User: The target is a DNA-binding protein from Bacillales, possibly just one domain of it: MKIKITKSGMKKDEGFFRTEFGEGRGIWCGAPVEPDTETDVEFELSELLMRWVDILPVPTSEFNTRLEGDKVVFTGVLENIEEDGTGFLRIGEGLVMFECLGEPMALGVFVEVQVRNVSIYPLSI
The starting binder is this nanobody: QLQLVESGGGLVQAGGSMRLSCAASRNAKVLVWGWHRQAPGKQRELVAKILSRSTNYADSVKGRFTISRDNTKNTVYLQMNSLKVEDTAVYYCAAALSLRSPAYWGQGTQVTVSS

Predicted structure:
């Protein structure tokens, strides 16, 4: 996913970012970049998520990234959950990686995911 | 100590097709596979990557190249169709086991497209 880091946050390496689909906040896990530099990244959520609690189906077909208080909210397609609970949320051409537990969910549907802790990885490949 | 071994390169005529393969030396859960290329006198560039089921391509190859993976064989593939002389390069496979770790790289395989 292409993003721009727009300003520093309060924590070490914390940045606010803008995507094609809105805004967010996370920890930058790469070499420093100048503000407003467009960078291709992948996201990792640092929290263990519970399906049907932290990950909920929504009746939209629109991708979104937004801030809600101290949380970042991602809206996208639940693309895959591997047997070990590693999940992948697609937002446009980008992916958000997470770990989850709970009851099975349908894949290929739009879901909303809310978290406080986001790690931002510039592509090393 | 993960080693990546590319195969399938060689000489092909423009308009032709070629399939590259890259296998990991041991069973590892690879998160991201990538193909890069480096033409003589140019910088290495990303050609394609695959993370889980999600694929991304350089604009110059979109619609002509297809990346795929077989997790049971610890192998990534690059199907190259409608090859152009401009596709002539050394092709490198890359694998990352996590977003935090440096990637592993193969030694490269030469692809030469003749007119």
Where do they meet?

Advisor: The site is mostly strands, where the target's Phe88, Leu95, Met97 and Tyr121 lie among acidic residues such as Glu42, Glu44, Glu79 and Glu82. It also includes the target's tail, ending in Ser124 and Ile125. Numbering runs sequentially along each chain, not by an antibody scheme. All structures and outcomes here are computed predictions, not measurements.

User: The first trial changes leucine 31 to proline in CDR1. The leucine rests against the target's Phe88 and Met97. What happens?

Advisor: Predicted binding is far weaker, and the binder cannot be placed reliably. Proline probably gives up the hydrophobic contact and may also distort the loop.

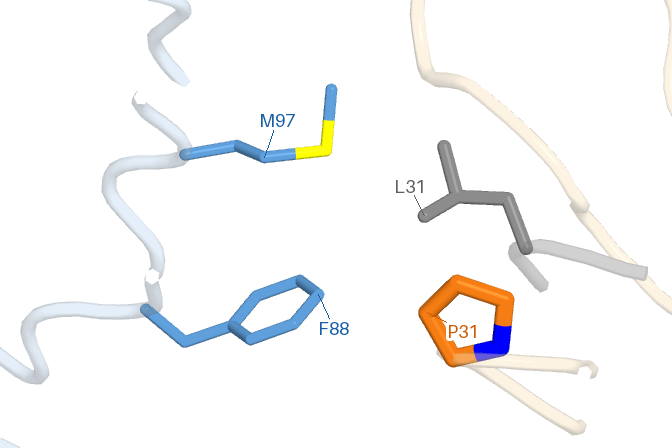
Leucine 31 to proline, with the old side chain gray, the new one orange, and target residues Phe88 and Met97 blue. Here and below, any dashes link polar atoms that lie close in one sampled model; a bond that most other predictions lack is treated as absent in the text.

User: What about leucine 99 to alanine in CDR3? That leucine touches the target's Glu42, Met97 and Tyr121.

Advisor: It underperforms by a wide margin in silico, with no dependable pose. A methyl group is likely too small to fill the space between those residues.

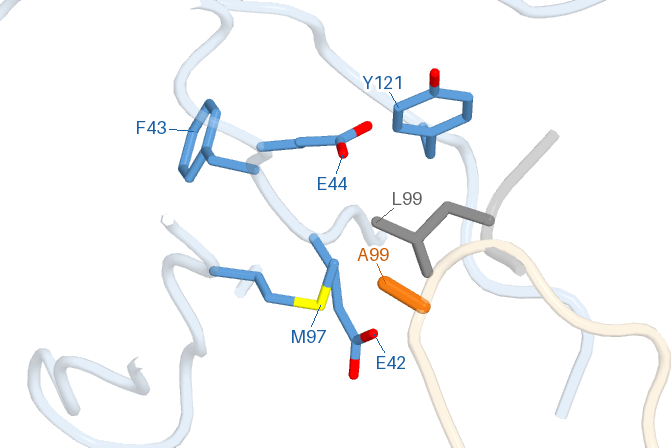
Leucine 99 to alanine, beside target Glu42, Met97 and Tyr121.

User: And leucine 51 to isoleucine, where CDR2 meets the target's Phe88 and Leu95?

Advisor: Predicted affinity is higher, so this becomes the parent, the design that edits are built on and compared with. Ile51 keeps both contacts and also reaches the target's Glu42. Branching closer to the backbone may fit this surface better while staying just as hydrophobic.

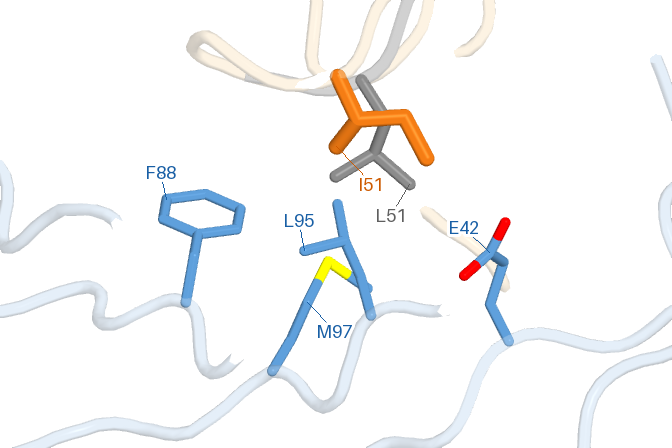
Leucine 51 to isoleucine, with target Glu42, Phe88, Leu95 and Met97.

User: Next come asparagine 56 to leucine and leucine 99 to proline together. Asn56, in CDR2, grazes the target's Glu93, while Leu99 sits against its Glu42, Met97 and Tyr121.

Advisor: Predicted binding is much weaker than the parent's. Leu56 still only brushes Glu93, and Pro99 keeps Met97 and Tyr121 but loses Glu42. A shorter side chain and constrained backbone at 99 are plausible causes, though the trial does not separate the edits.

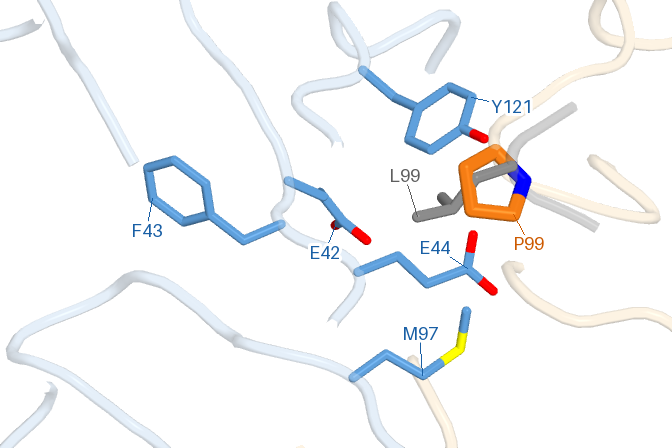
Leucine 99 to proline, near target Glu42, Met97 and Tyr121.

User: How about lysine 29 to histidine with arginine 100 to tryptophan? In this parent, CDR1's Lys29 forms salt bridges with the target's Glu82 and Asp84, and CDR3's Arg100 leans on its Tyr121.

Advisor: The pair underperforms in silico. His29 has no stable contact, while Trp100 stays on Tyr121 and the binder's Ser52 gains a hydrogen bond to Glu82. Removing two positive charges beside an acidic surface probably hurts, but each edit's share is unknown.

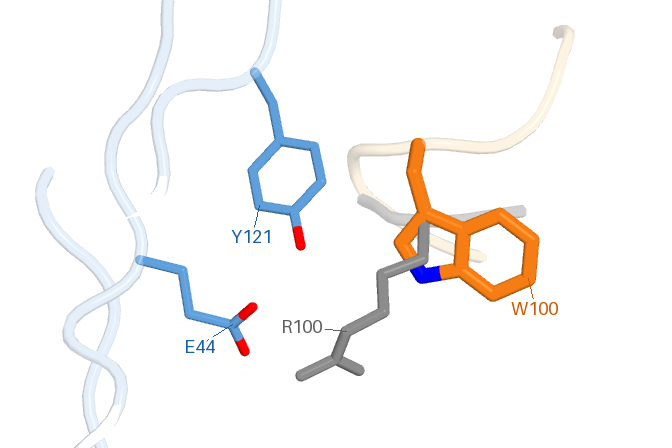
Arginine 100 to tryptophan, with target Glu44 and Tyr121.

User: CDR1's Val32 touches the target's Ile125. What does valine 32 to phenylalanine do?

Advisor: It lowers predicted affinity. Phe32 still meets Ile125, but the binder's Ala96 no longer does, suggesting that the ring crowds the space around the target's tail.

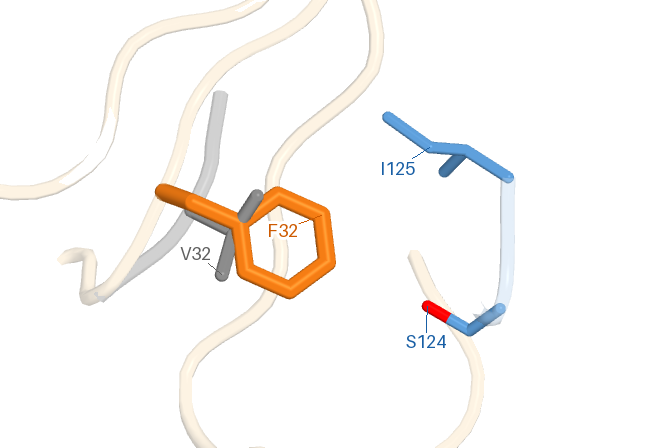
Valine 32 to phenylalanine, beside target Ser124 and Ile125.

User: And serine 54 to threonine in CDR2, where the serine lies against the target's Leu95?

Advisor: Predicted binding is about the same, so the parent stays. Thr54 keeps Leu95 and adds a hydrogen bond to the target's Glu79, which may do little more than replace bonds to water.

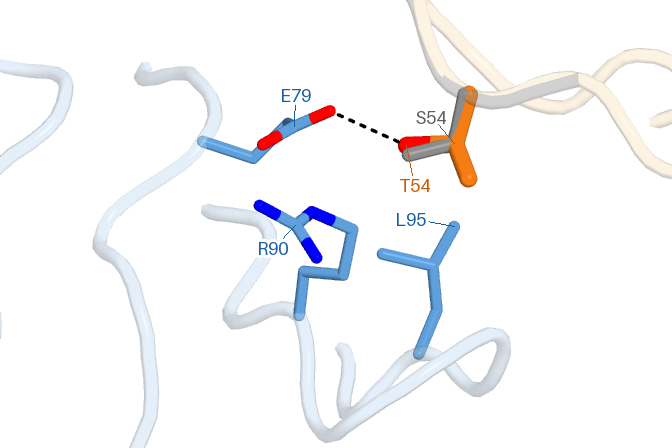
Serine 54 to threonine, with target Glu79, Arg90 and Leu95.

User: What of serine 101 to isoleucine? This CDR3 serine only skims the target's Ser124.

Advisor: The edit leaves predicted affinity essentially unchanged and is not kept. Ile101 makes no lasting contact, so its hydrophobic surface apparently goes unused.

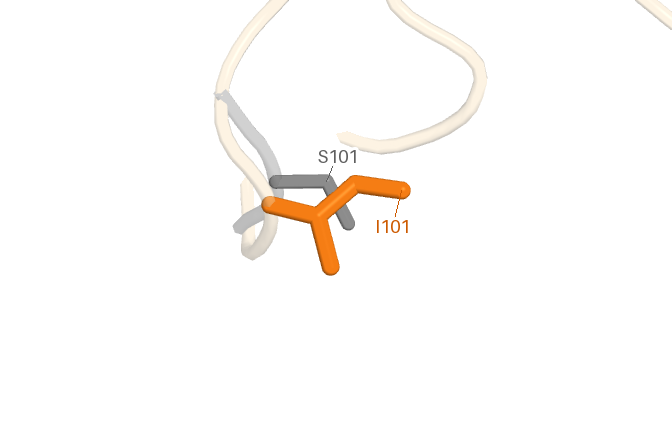
Serine 101 to isoleucine, with no target residue near enough to draw.

User: Suppose serine 54 to threonine comes with leucine 99 to isoleucine. The serine touches the target's Leu95, and the leucine its Glu42, Met97 and Tyr121.

Advisor: That combination underperforms the parent in silico. Thr54 bonds to the target's Glu79 but leaves Leu95, and Ile99 loses Glu42. Since the threonine alone is neutral, the altered branching at 99 is the likelier cause.

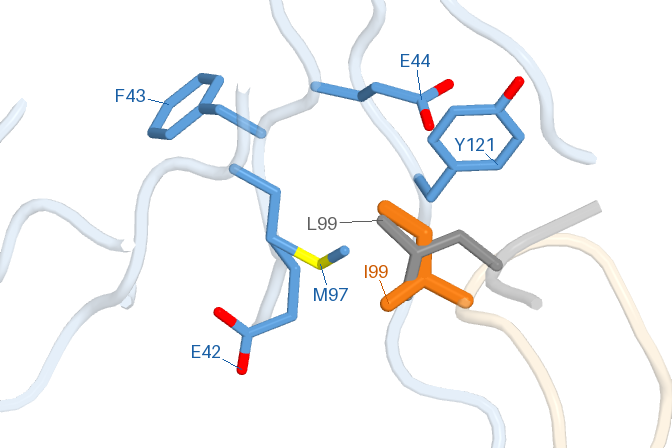
Leucine 99 to isoleucine, near target Glu42, Met97 and Tyr121.

User: What happens with alanine 96 to glutamine in CDR3? The alanine contacts the target's Ile125.

Advisor: Predicted binding is stronger, and Gln96 joins Ile51 in the parent. It still touches Ile125 and adds a hydrogen bond to the target's Ser124. The longer side chain with its polar tip probably secures the tail at a second point.

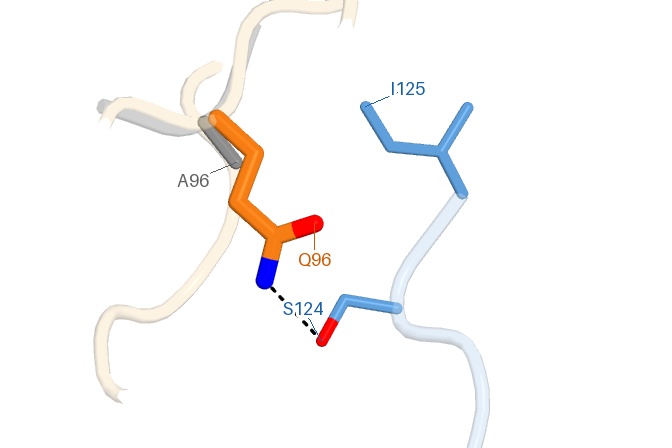
Alanine 96 to glutamine, with target Ser124 and Ile125.

User: On this parent, Ser54 still rests on the target's Leu95. How does serine 54 to threonine fare here?

Advisor: It comes out about level in silico and is not carried forward. Thr54 holds Leu95 and bonds to the target's Glu79, which again seems insufficient by itself.

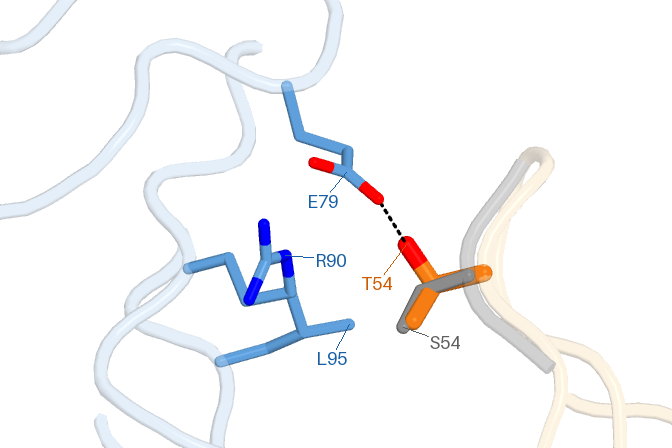
Serine 54 to threonine, beside target Glu79, Arg90 and Leu95.

User: And arginine 100 to tyrosine? Here the arginine forms a salt bridge with the target's Glu44 and lies against its Tyr121.

Advisor: Predicted affinity is lower. Tyr100 preserves the Tyr121 contact but cannot form the salt bridge. As the tryptophan trial also hints, an aromatic ring seems a poor substitute for positive charge here.

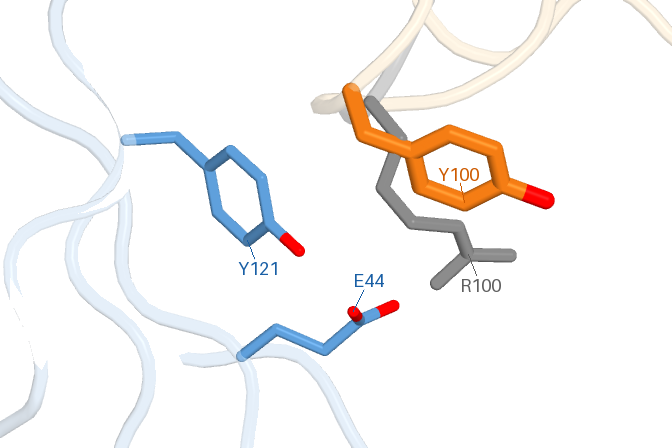
Arginine 100 to tyrosine, with target Glu44 and Tyr121.

User: What about asparagine 56 to tyrosine, given that the asparagine hardly reaches the target's Glu93?

Advisor: There is no real change in predicted binding, so the parent stands. Tyr56 hydrogen-bonds to the backbone of Glu93 and lies against both it and the target's Leu95, while the binder's Ser54 gains a bond to target Glu79. These added contacts do not explain the flat result.

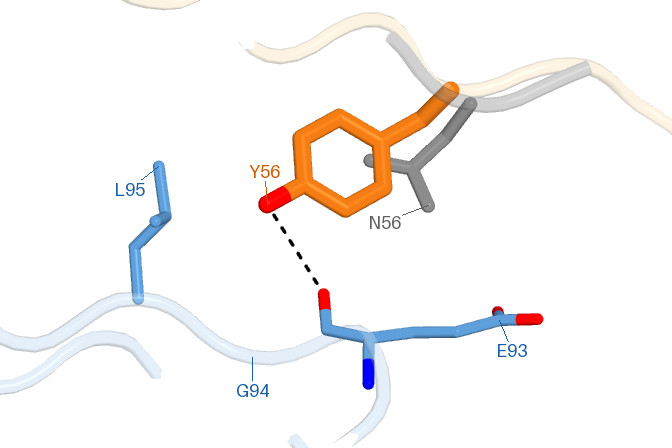
Asparagine 56 to tyrosine, near target Glu93, Gly94 and Leu95.

User: The binder's Gln96 bonds to the target's Ser124 and touches its Ile125. What follows from glutamine 96 to valine?

Advisor: The variant underperforms in silico. Val96 keeps Ile125 but loses the Ser124 bond. The binder's Ala103 also leaves Ile125, although its Trp105 now touches that residue and its His36 bonds to the Ile125 backbone. With both alanine and valine trailing glutamine, the polar tip is probably what matters.

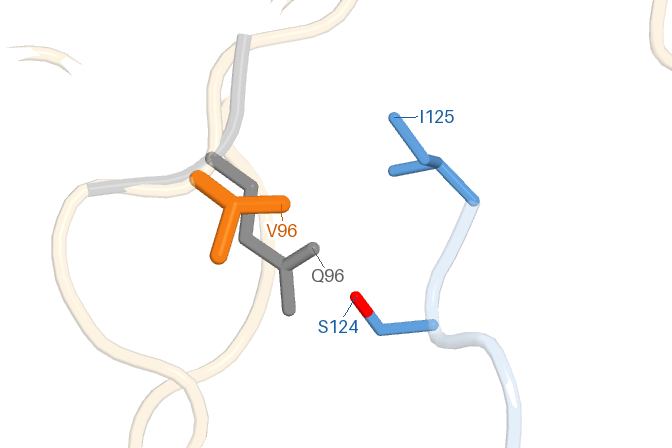
Glutamine 96 to valine, beside target Ser124 and Ile125.

User: Now take valine 32 to alanine with leucine 99 to isoleucine. The valine meets the target's Ile125, and the leucine its Glu42, Met97 and Tyr121.

Advisor: Together they give weaker predicted binding. Ala32 scarcely reaches Ile125, and the binder's Ala103 loses it. Ile99 keeps the leucine's partners and adds target Glu44, while the binder's Ser101 gains a backbone hydrogen bond to target Ser124. A looser hold on the tail may be responsible, but Ile99 also appears in an earlier losing pair, so neither edit can take sole blame.

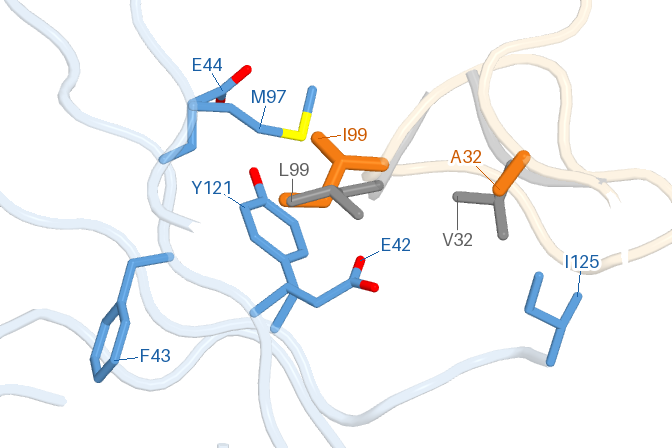
Leucine 99 to isoleucine and valine 32 to alanine, with target Glu42, Glu44, Met97, Tyr121 and Ile125.

User: What if serine 54 to threonine and asparagine 56 to tyrosine are combined? The serine touches the target's Leu95, and the asparagine grazes its Glu93.

Advisor: This design outperforms the parent in silico, and both edits are carried forward. Thr54 keeps Leu95 and bonds to the target's Glu79, while Tyr56 rests on Glu93 and bonds to its backbone. Neither edit helps alone on the same parent, so the two may steady this stretch of CDR2 jointly.

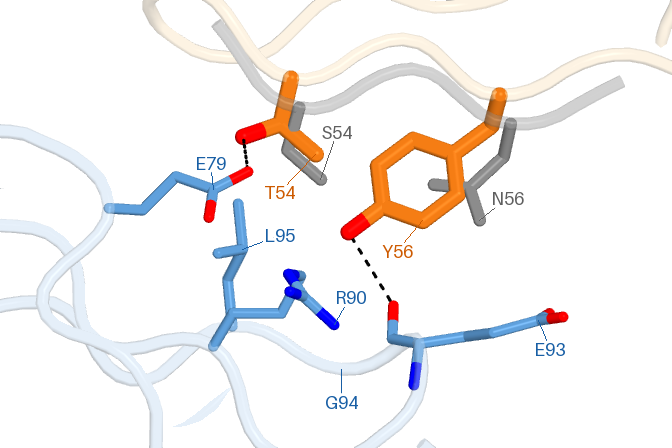
Serine 54 to threonine and asparagine 56 to tyrosine, with target Glu79, Glu93 and Leu95.

User: How does leucine 99 to aspartate do, at the contact with the target's Glu42, Met97 and Tyr121?

Advisor: Predicted affinity is lower than the new parent's. Asp99 finds no steady partner. The binder's Lys49 loses its salt bridge to Glu42, which pairs with binder Arg100 instead, and binder Ile51 and His36 lose target Met97 and Ile125, respectively. A negative charge is likely repelled by Glu42 and ill suited to the hydrophobic patch.

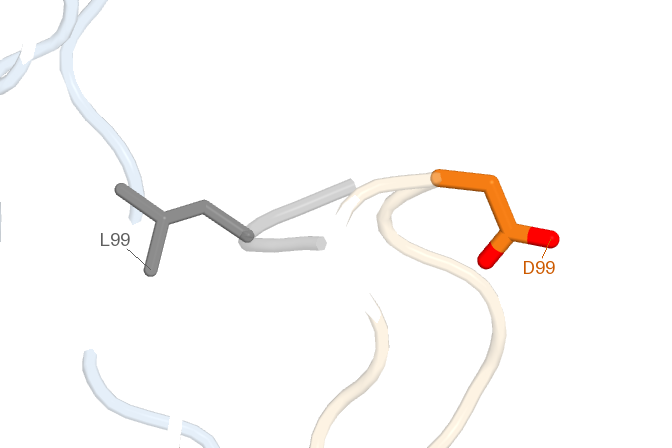
Leucine 99 to aspartate, with the old binder laid onto the new pose and no target residue near enough to draw.

User: And isoleucine 51 to tryptophan? The isoleucine now nestles against the target's Phe88, Leu95 and Met97.

Advisor: Predicted binding becomes far weaker. Trp51 keeps Phe88 and Leu95 but trades Met97 for the target's Glu79, Arg90 and Gly94. Despite some new contacts elsewhere, the binder's Ser52 loses its hydrogen bonds to target Asn80 and Glu82, and binder Arg53 comes off Asn80. The bulky ring probably pushes CDR2 out of position.

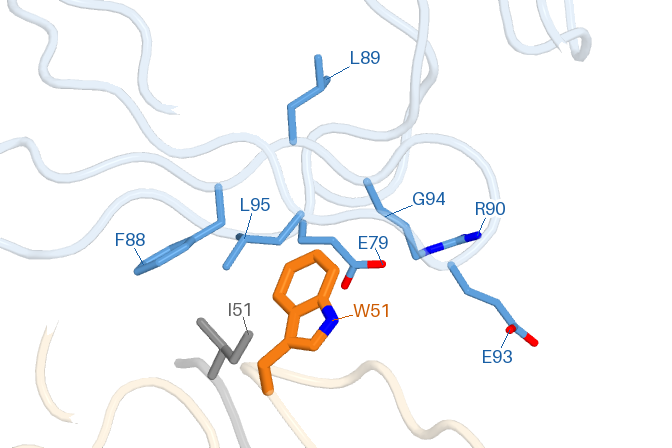
Isoleucine 51 to tryptophan, among target Glu79, Phe88, Arg90, Gly94 and Leu95.

User: CDR2's Lys49 forms a salt bridge with the target's Glu42. What about lysine 49 to tyrosine?

Advisor: It underperforms in silico. Tyr49 gives up the salt bridge and settles against the target's Leu123 and Ile125, while the binder's Gln96 and Ala103 lose Ile125. Binder Ile51 also shifts from target Met97 to Glu42. The ring likely disturbs the hold on the tail as well as removing a useful charge.

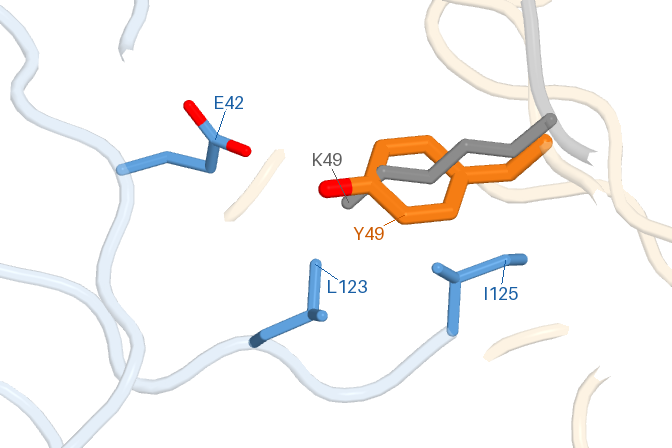
Lysine 49 to tyrosine, with target Glu42, Leu123 and Ile125.

User: Which design comes out best, and what does this target want from a binder?

Advisor: The best carries leucine 51 to isoleucine, serine 54 to threonine, asparagine 56 to tyrosine and alanine 96 to glutamine. Its predicted affinity is far higher than the starting design's, and its interface is modelled with confidence.

Its sequence is: QLQLVESGGGLVQAGGSMRLSCAASRNAKVLVWGWHRQAPGKQRELVAKIISRTTYYADSVKGRFTISRDNTKNTVYLQMNSLKVEDTAVYYCAAQLSLRSPAYWGQGTQVTVSS

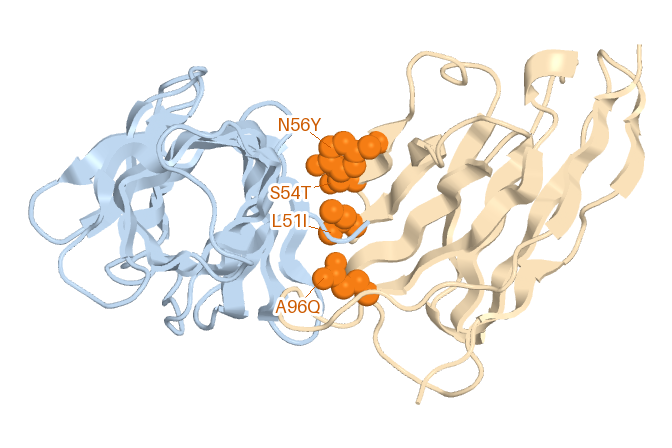
The whole final complex, with the target pale blue, the binder pale orange and the side chains that differ from the start as orange spheres.

The predictions favor medium-sized aliphatic side chains on the hydrophobic strands: Leu31 and Ile51 over the target's Phe88 and Met97, and Leu99 against its Met97 and Tyr121. Around these they favor positive charges, with Lys29 facing the target's Glu82 and Asp84, Lys49 its Glu42, and Arg100 its Glu44.

They also favor well-placed hydrogen bonds, from Ser52 to the target's Asn80 and Glu82, and from Thr54 and Tyr56, as a pair, to its Glu79 and Glu93 backbone. At the target's tail, Gln96 bonds to Ser124, while the binder's Val32, Ala94, Ala103 and framework His36 help enclose Ile125.

They disfavor proline at binder position 31, a small or acidic residue at 99, large rings at 32 or 51, and aromatics in place of the charges at 49 and 100. Extra contacts alone do not ensure stronger predicted binding, especially when they displace existing ones.